# Side-chain swaps in a minibinder against a SpoIIAA-like protein

How can a small helical binder cover a surface that is partly greasy and partly polar? The site on this SpoIIAA-like protein from Flavobacteriaceae combines a helix bearing methionine, isoleucine and phenylalanine with loops whose polar groups need partners when water is displaced.

Target sequence: MQFENSSLSKKYTYSLKKFGFGKLFFLEKIIVAEMNYGIHFDWDKTEIITNSILQHYGKNCKVGYISNRINSYSFEPDIWSKFFEKYNFVVASASVYYSKMTLMNATIEKQFSKRKIKITSSLEDAFDWILSLKELS

Starting minibinder, 75 residues: MKKKEEKQEEILERFAKDLLKIQEDEGKSDEVKARLLEKLTKFYKDFIDESGAKVFRRQVKSIAKFIVKKAKKKK

Modelled complex:
Amino acid sequence: MQFENSSLSKKYTYSLKKFGFGKLFFLEKIIVAEMNYGIHFDWDKTEIITNSILQHYGKNCKVGYISNRINSYSFEPDIWSKFFEKYNFVVASASVYYSKMTLMNATIEKQFSKRKIKITSSLEDAFDWILSLKELS
Amino acid sequence: MKKKEEKQEEILERFAKDLLKIQEDEGKSDEVKARLLEKLTKFYKDFIDESGAKVFRRQVKSIAKFIVKKAKKKK
Repeated sequence: MQFENSSLSKKYTYSLKKFGFGKLFFLEKIIVAEMNYGIHFDWDKTEIITNSILQHYGKNCKVGYISNRINSYSFEPDIWSKFFEKYNFVVASASVYYSKMTLMNATIEKQFSKRKIKITSSLEDAFDWILSLKELS
Repeated sequence: MKKKEEKQEEILERFAKDLLKIQEDEGKSDEVKARLLEKLTKFYKDFIDESGAKVFRRQVKSIAKFIVKKAKKKK
């Protein structure tokens, strides 16, 4: 389900940031990301998003990141490992799938990240998991 | 009978594990790995709808390119 159409979007305050390749919803401690169908998510796009995140929350923030995979898209397999070499503000990551293809996208992401990524079938489960983590309390 | 009842999550997890096995195989050149990844994509395409196949093939090519790039850095 798109975040805007979910009960979560009515429960939590958020700011929307649109990019040519997708959109991000900035909540208090959670970022929900929804990429456009068929894009290739690379390091240049990661830096664009990162600059917007740090501008919104400040350089010392700690947030959870949810990939809400409404649309299937490809990505550089080393994105998360490269990200954690440079940045430390994402303390938890989840990936939400809606189809066999988006489950495969999320599974590949998890295998190459070398970090804990929670794969869920709903936004609500991803929120519940992230909000349960002590790193965000 | 049992084959059609196999969970989709299990099939996709096995596919992801097969990708990693190819990536981690030190006995094969990066060019061989790229070719194997494309063959793996074709093998699993019956589990992916037609609209997803293009994205999937690009994902496999991106993985193959990453493997080649990583091998060059070891020098």

All structures and changes in binding described here are predictions, not measurements. Each mutant is made from, and compared with, the best design so far, called the parent sequence. Residues belong to the binder unless marked as the target's.

## Isoleucine in place of Val55

This swap is computed to be neutral, so the parent sequence stays. Val55, in helix 3, rests against target Tyr37, Tyr73 and Ser74. Isoleucine, one carbon larger, also reaches target Gly38 and Ser72, without evident benefit.

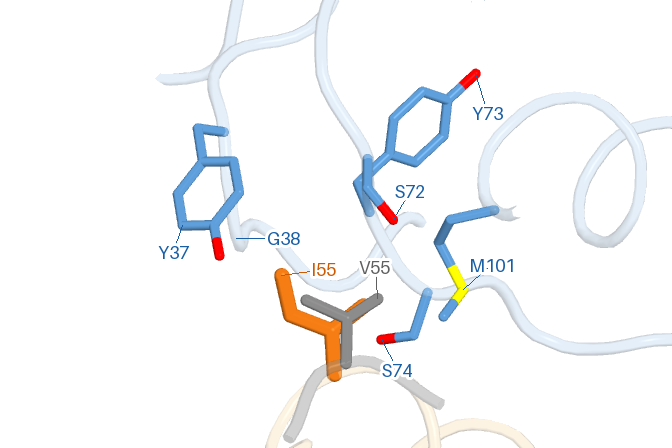
Isoleucine (orange) in place of Val55 (gray), with target residues including Tyr37, Tyr73 and Ser74 in blue. Each close-up shows one of several predicted models, with close polar atoms joined by dashes; some don't hold up in repeat predictions, and the text doesn't count them.

## Tryptophan in place of Phe15, tyrosine in place of Phe47

Predicted binding is essentially unchanged, and neither swap is kept. Phe15, in helix 1, lies against target Met104, which the larger tryptophan only grazes. Position 47, in helix 2, makes no lasting target contact with either ring.

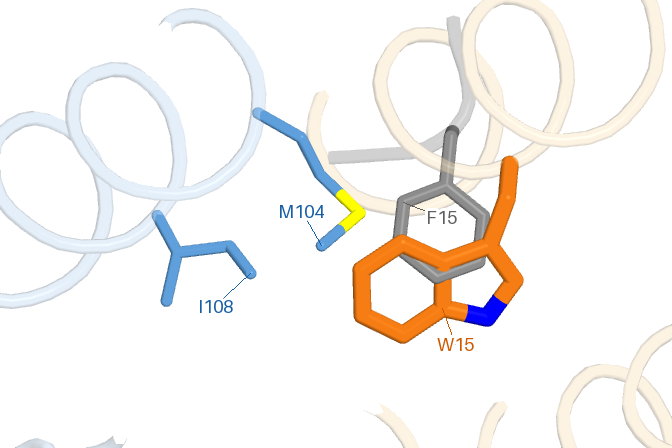
Tryptophan in place of Phe15, with target Met104 and Ile108.

## Tyrosine in place of Ile63

The mutant is computed to be unfavorable and is dropped. Ile63, in helix 3, fits against target Pro77 and Phe112. Tyrosine may be too bulky or polar for this nonpolar spot, although the mutant cannot be placed reliably.

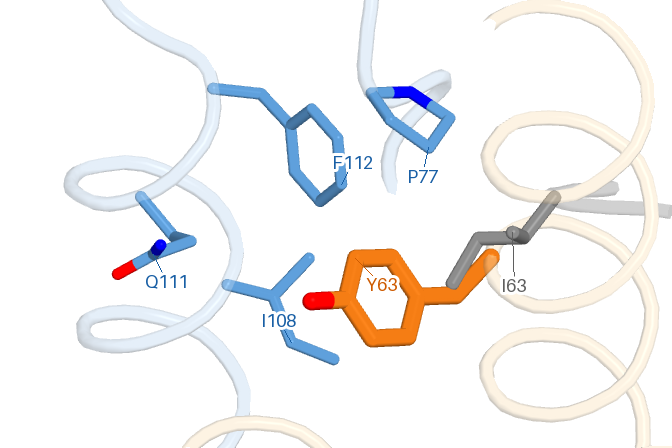
Tyrosine in place of Ile63, with target Pro77, Ile108, Gln111 and Phe112.

## Tyrosine in place of Ile67

Here the computed change is favorable, and Tyr67 enters the parent sequence. Ile67, one helical turn beyond Ile63, has no persistent target contact. The longer tyrosine just reaches target Phe112, perhaps helping to cover that ring.

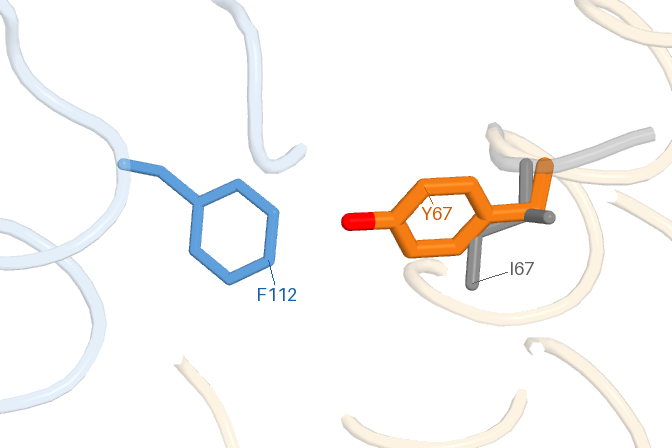
Tyrosine in place of Ile67, with target Phe112.

## Leucine in place of Val55, methionine in place of Gln59

Together these are computed to be unfavorable, and both are discarded. Val55 contacts the target's loops, while Gln59, also in helix 3, sits against target Ser74 and Phe75 and hydrogen-bonds to the latter's backbone. Methionine lacks the amide for that bond, a plausible cost, but the mutant's pose is uncertain and leucine may contribute.

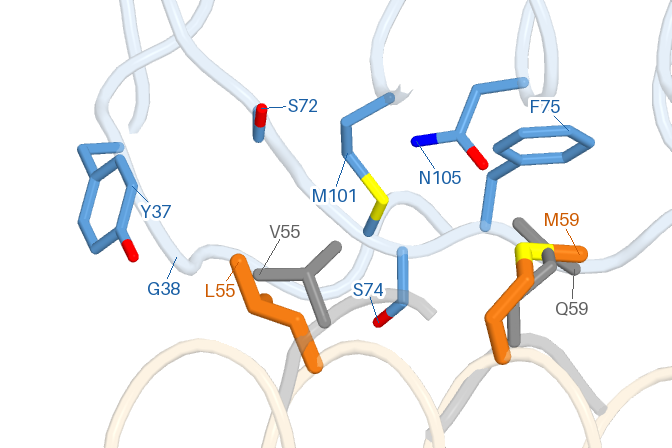
Leucine and methionine in place of Val55 and Gln59, with target Tyr37, Ser74 and Phe75.

## Asparagine in place of Glu50, tryptophan in place of Phe66, threonine in place of Tyr67

The prediction is unfavorable, leaving the parent sequence as it is. Glu50, in a loop, has no stable target contact, but Phe66 covers target Pro77, Asp78 and Phe112, and Tyr67 brushes that same phenylalanine. Resizing both aromatic residues may spoil their fit, though no dependable pose shows this.

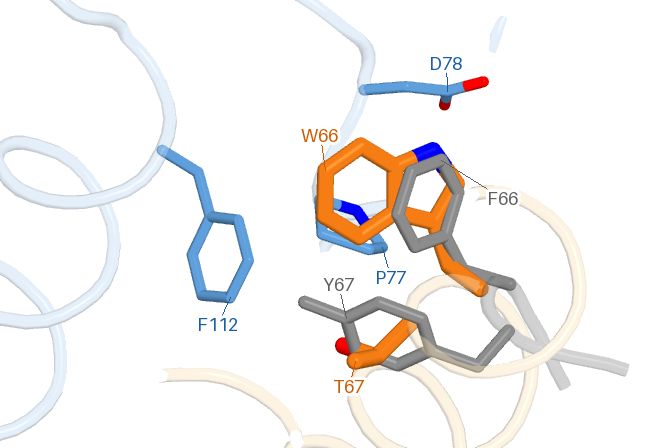
Tryptophan and threonine in place of Phe66 and Tyr67, with target Pro77, Asp78 and Phe112.

## Aspartate in place of Leu20, lysine in place of Gln59, proline in place of Ile63

This combination is computed to be strongly unfavorable and is set aside. Leu20, in helix 1, only skims target Gln111, whereas Gln59 bonds to the target backbone and Ile63 supplies nonpolar packing. With no trustworthy pose, the causes are conjecture: new charges may be costly to bury, and proline may distort helix 3.

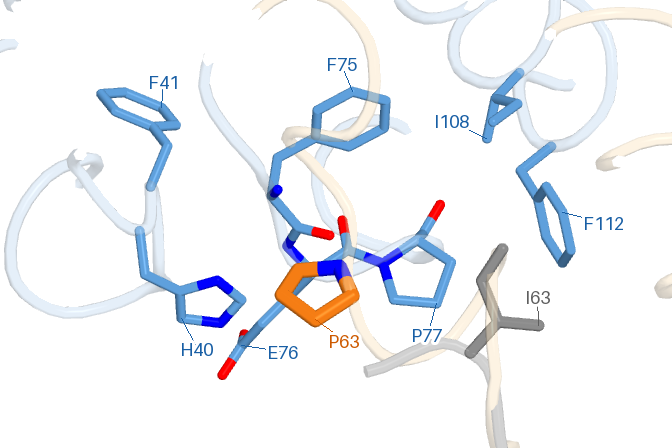
Proline in place of Ile63, overlaid on the parent's pose, with target Phe75, Pro77 and Phe112.

## Leucine in place of Ile48, proline in place of Arg58

The pair is computed to be favorable, and both swaps carry forward. Position 48, in helix 2, holds no regular target contact before or after. Arg58 hydrogen-bonds to target Ser74 and the target Gly38 backbone, while proline merely brushes target His40 and Ser74.

Elsewhere, Ser51 gains hydrogen bonds to target Tyr37 and Lys54 meets target Gly38, as Val55 leaves target Ser74. This rearrangement may outweigh the lost bonds, but neither swap can be credited alone.

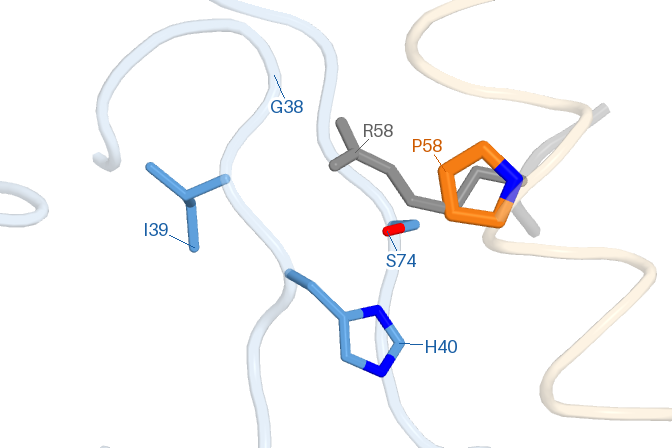
Proline in place of Arg58, with target Gly38, Ile39, His40 and Ser74.

## Tyrosine in place of Glu50, asparagine in place of Gln59

A large unfavorable change is computed, and the parent sequence stands. Glu50 has no lasting target contact to lose. Asparagine retains an amide but is a carbon shorter than glutamine, so it may miss the backbone of target Phe75. The pose is unresolved, and tyrosine could also be responsible.

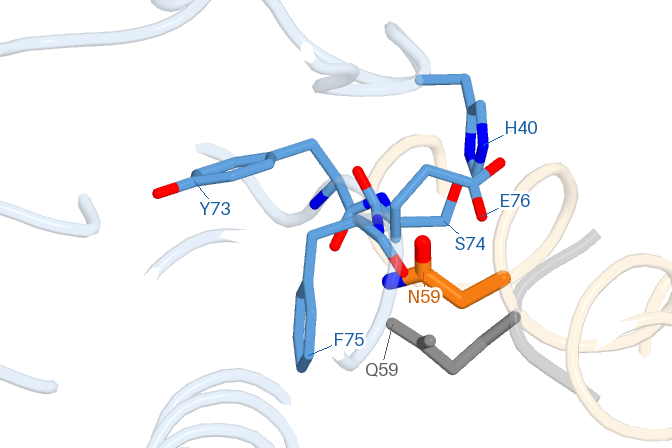
Asparagine in place of Gln59, overlaid on the parent's pose, with target Ser74 and Phe75.

## Tyrosine in place of Gln23, threonine in place of Ser51

These swaps are computed to be unfavorable and are not retained. Gln23, in helix 1, leans on target Phe112; tyrosine keeps that contact and adds packing and a backbone hydrogen bond with target Gln111. Threonine keeps Ser51's backbone bond with target Tyr37 but trades the other bond for packing, which may cost more than tyrosine adds.

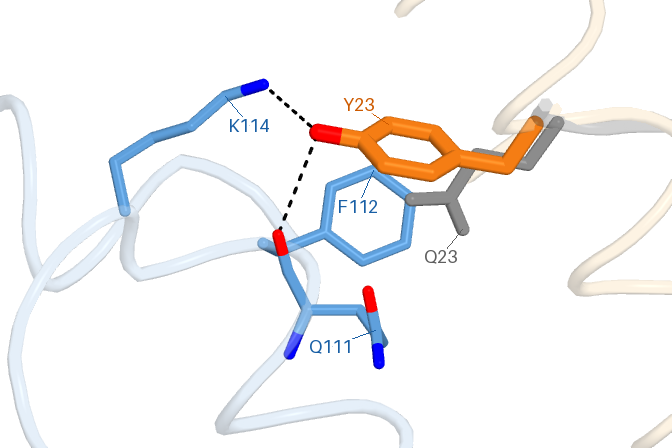
Tyrosine in place of Gln23, with target Gln111, Phe112 and Lys114.

## Aspartate in place of Glu9, isoleucine in place of Val55, glutamate in place of Pro58

Computed to be favorable, this mutant becomes the parent sequence. In helix 1, Asp9 settles against the oppositely charged target Lys100, which Glu9 only grazes. Ile55 contacts target Gly38 and Ser72, giving up valine's contacts with target Tyr37, Tyr73 and Met101. Glu58, like proline, hardly engages the target.

Leu12 now meets target Lys100 and Met104, and Gln23 bonds to target Gln111, while Ser51's bonds and Lys54's packing disappear. Since Ile55 alone is neutral in the starting design, better seating of helix 1 is a reasonable guess.

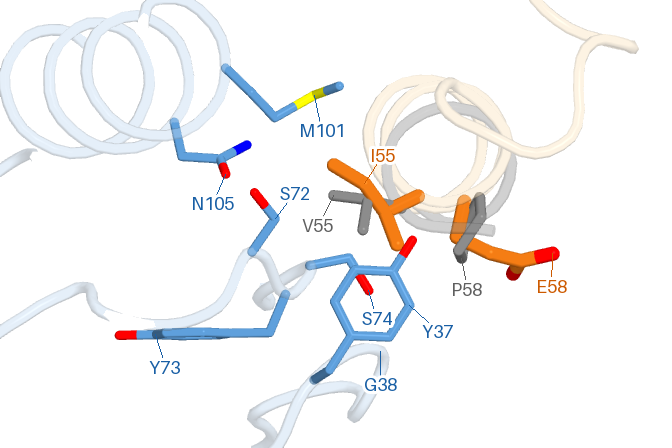
Isoleucine and glutamate in place of Val55 and Pro58, with target Gly38, Ser72 and Ser74.

## Valine in place of Phe66, glutamine in place of Tyr67

The computed effect is strongly unfavorable, so both rings stay. Valine reaches target Pro77 but loses target Asp78 and Phe112, and glutamine also loses target Phe112. Gln23 and Phe56 shed contacts too, suggesting that the aromatic pair helps steady the wider interface.

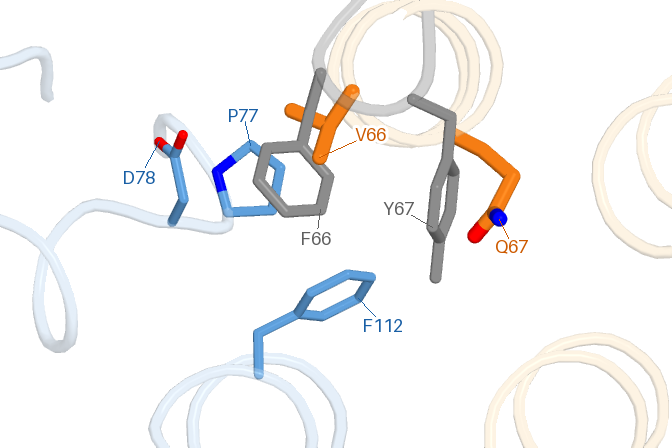
Valine and glutamine in place of Phe66 and Tyr67, with target Pro77, Asp78 and Phe112.

## Tryptophan in place of Ser51, isoleucine in place of Gln59

This mutant is computed to be very unfavorable and goes no further. Ser51 now only skims target Tyr37, and tryptophan could crowd that spot. Isoleucine cannot reproduce Gln59's bond to the target Phe75 backbone. Without a credible pose, both explanations remain tentative.

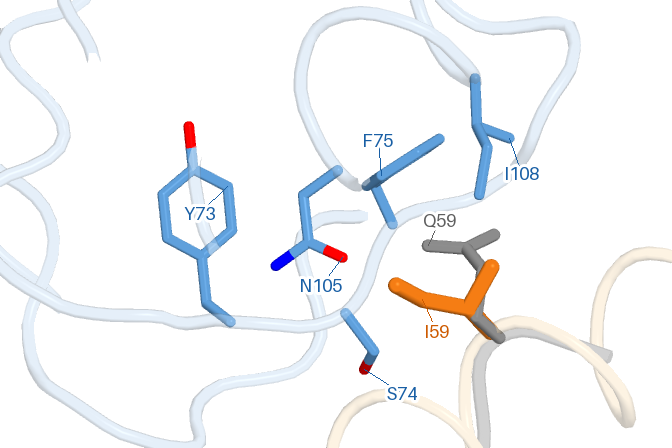
Isoleucine in place of Gln59, with target Ser74, Phe75 and Ile108.

## Alanine in place of Asp9, phenylalanine in place of Ile63

The prediction is sharply unfavorable, and neither swap survives. Phenylalanine keeps isoleucine's partners and adds target Phe75 and Ile108. However, alanine loses target Lys100, Leu12 loses its packing, and Gln23 loses its bond to target Gln111. The ring may wedge the partners apart, or removing aspartate may release helix 1.

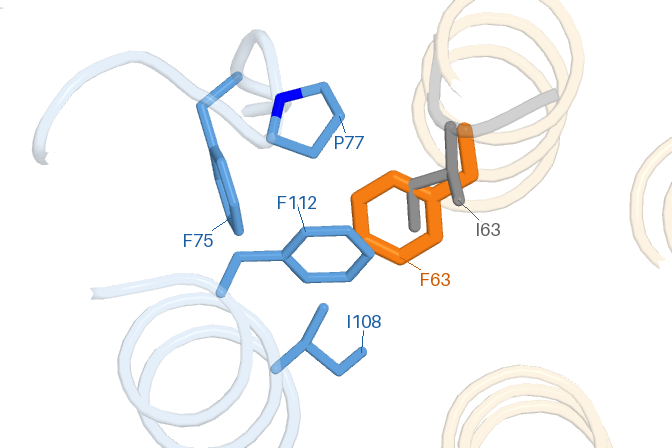
Phenylalanine in place of Ile63, with target Phe75, Pro77, Ile108 and Phe112.

## Threonine in place of Ala16

This swap is computed to be favorable and is kept. Ala16, in helix 1, touches target Met104, and threonine extends the contact to target Ile108. Its methyl group probably fills a small space beside these nonpolar side chains.

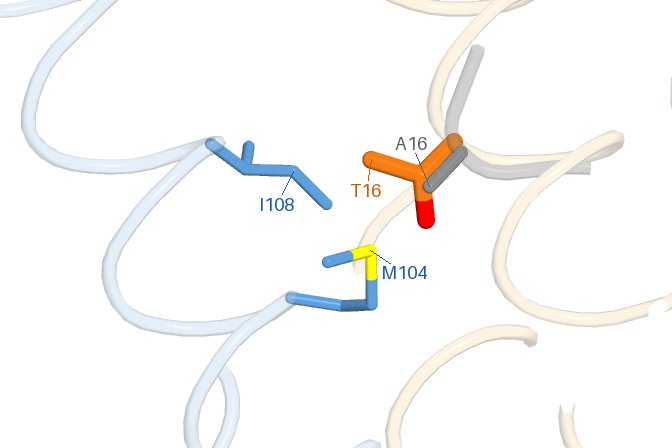
Threonine in place of Ala16, with target Met104 and Ile108.

## Tyrosine in place of Asp30, alanine in place of Ser62

A favorable change is computed, and both swaps join the parent sequence. Neither residue at position 30, in helix 2, consistently contacts the target. In helix 3, Ser62's bond to the target Phe75 backbone gives way to alanine's light contact with target His40, Phe75 and Pro77.

Glu26 gains a salt bridge to target Lys114, while Gln23 and Glu24 lose bonds to target Gln111 and Ile55 leaves target Ser74. These mixed changes do not clearly explain the result.

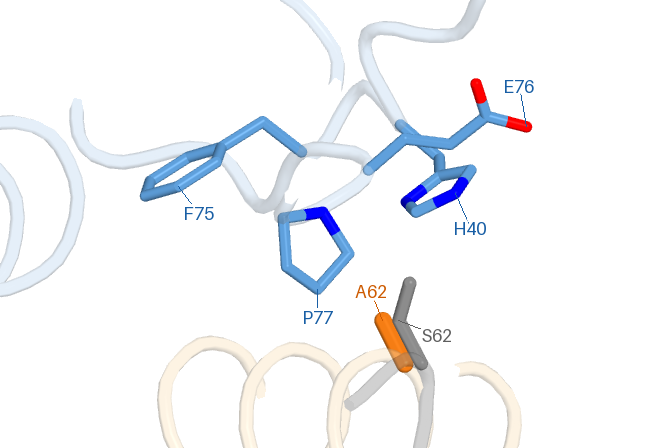
Alanine in place of Ser62, with target His40, Phe75, Glu76 and Pro77.

## What this target wants from a binder

That last mutant is the best overall, with a confidently modelled interface and predicted binding far more favorable than at the start. It carries Asp9, Thr16, Tyr30, Leu48, Ile55, Glu58, Ala62 and Tyr67.

Final sequence: MKKKEEKQDEILERFTKDLLKIQEDEGKSYEVKARLLEKLTKFYKDFLDESGAKIFREQVKAIAKFYVKKAKKKK

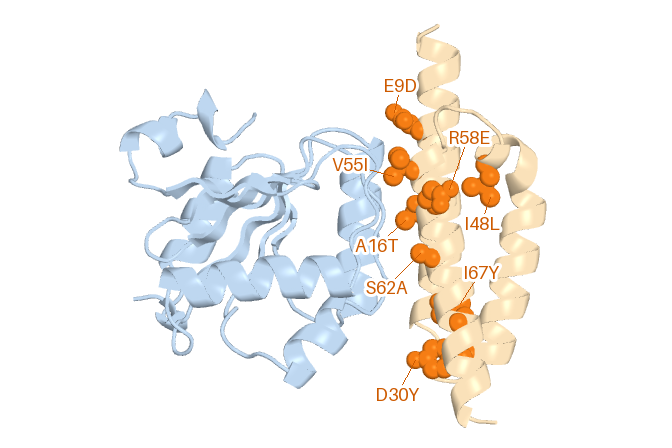
The final complex, with the target pale blue, the binder pale orange and side chains that differ from the start as orange spheres.

The predictions favor largely nonpolar cover for target Met101, Met104 and Ile108, supplied by Leu12, Leu19, Leu20, Phe56 and the small, branched Thr16. Acidic residues flank this patch, with Asp9 and Glu13 meeting target Lys100 and Glu26 meeting target Lys114.

Around target Pro77 and Phe112, they favor a compact aliphatic residue at 63 and aromatic rings at 66 and 67, with Gln23 alongside. Against the target's loops, valine or isoleucine suits position 55, and glutamine at 59 appears to have the length and amide needed for the target Phe75 backbone.

The predictions discourage rings at 63, removing the aromatic pair, and replacing Gln59, although that glutamine is only ever swapped alongside other residues. Extra contact is a poor guide by itself, because a mutant can touch more of the target at one position while losing its hold elsewhere.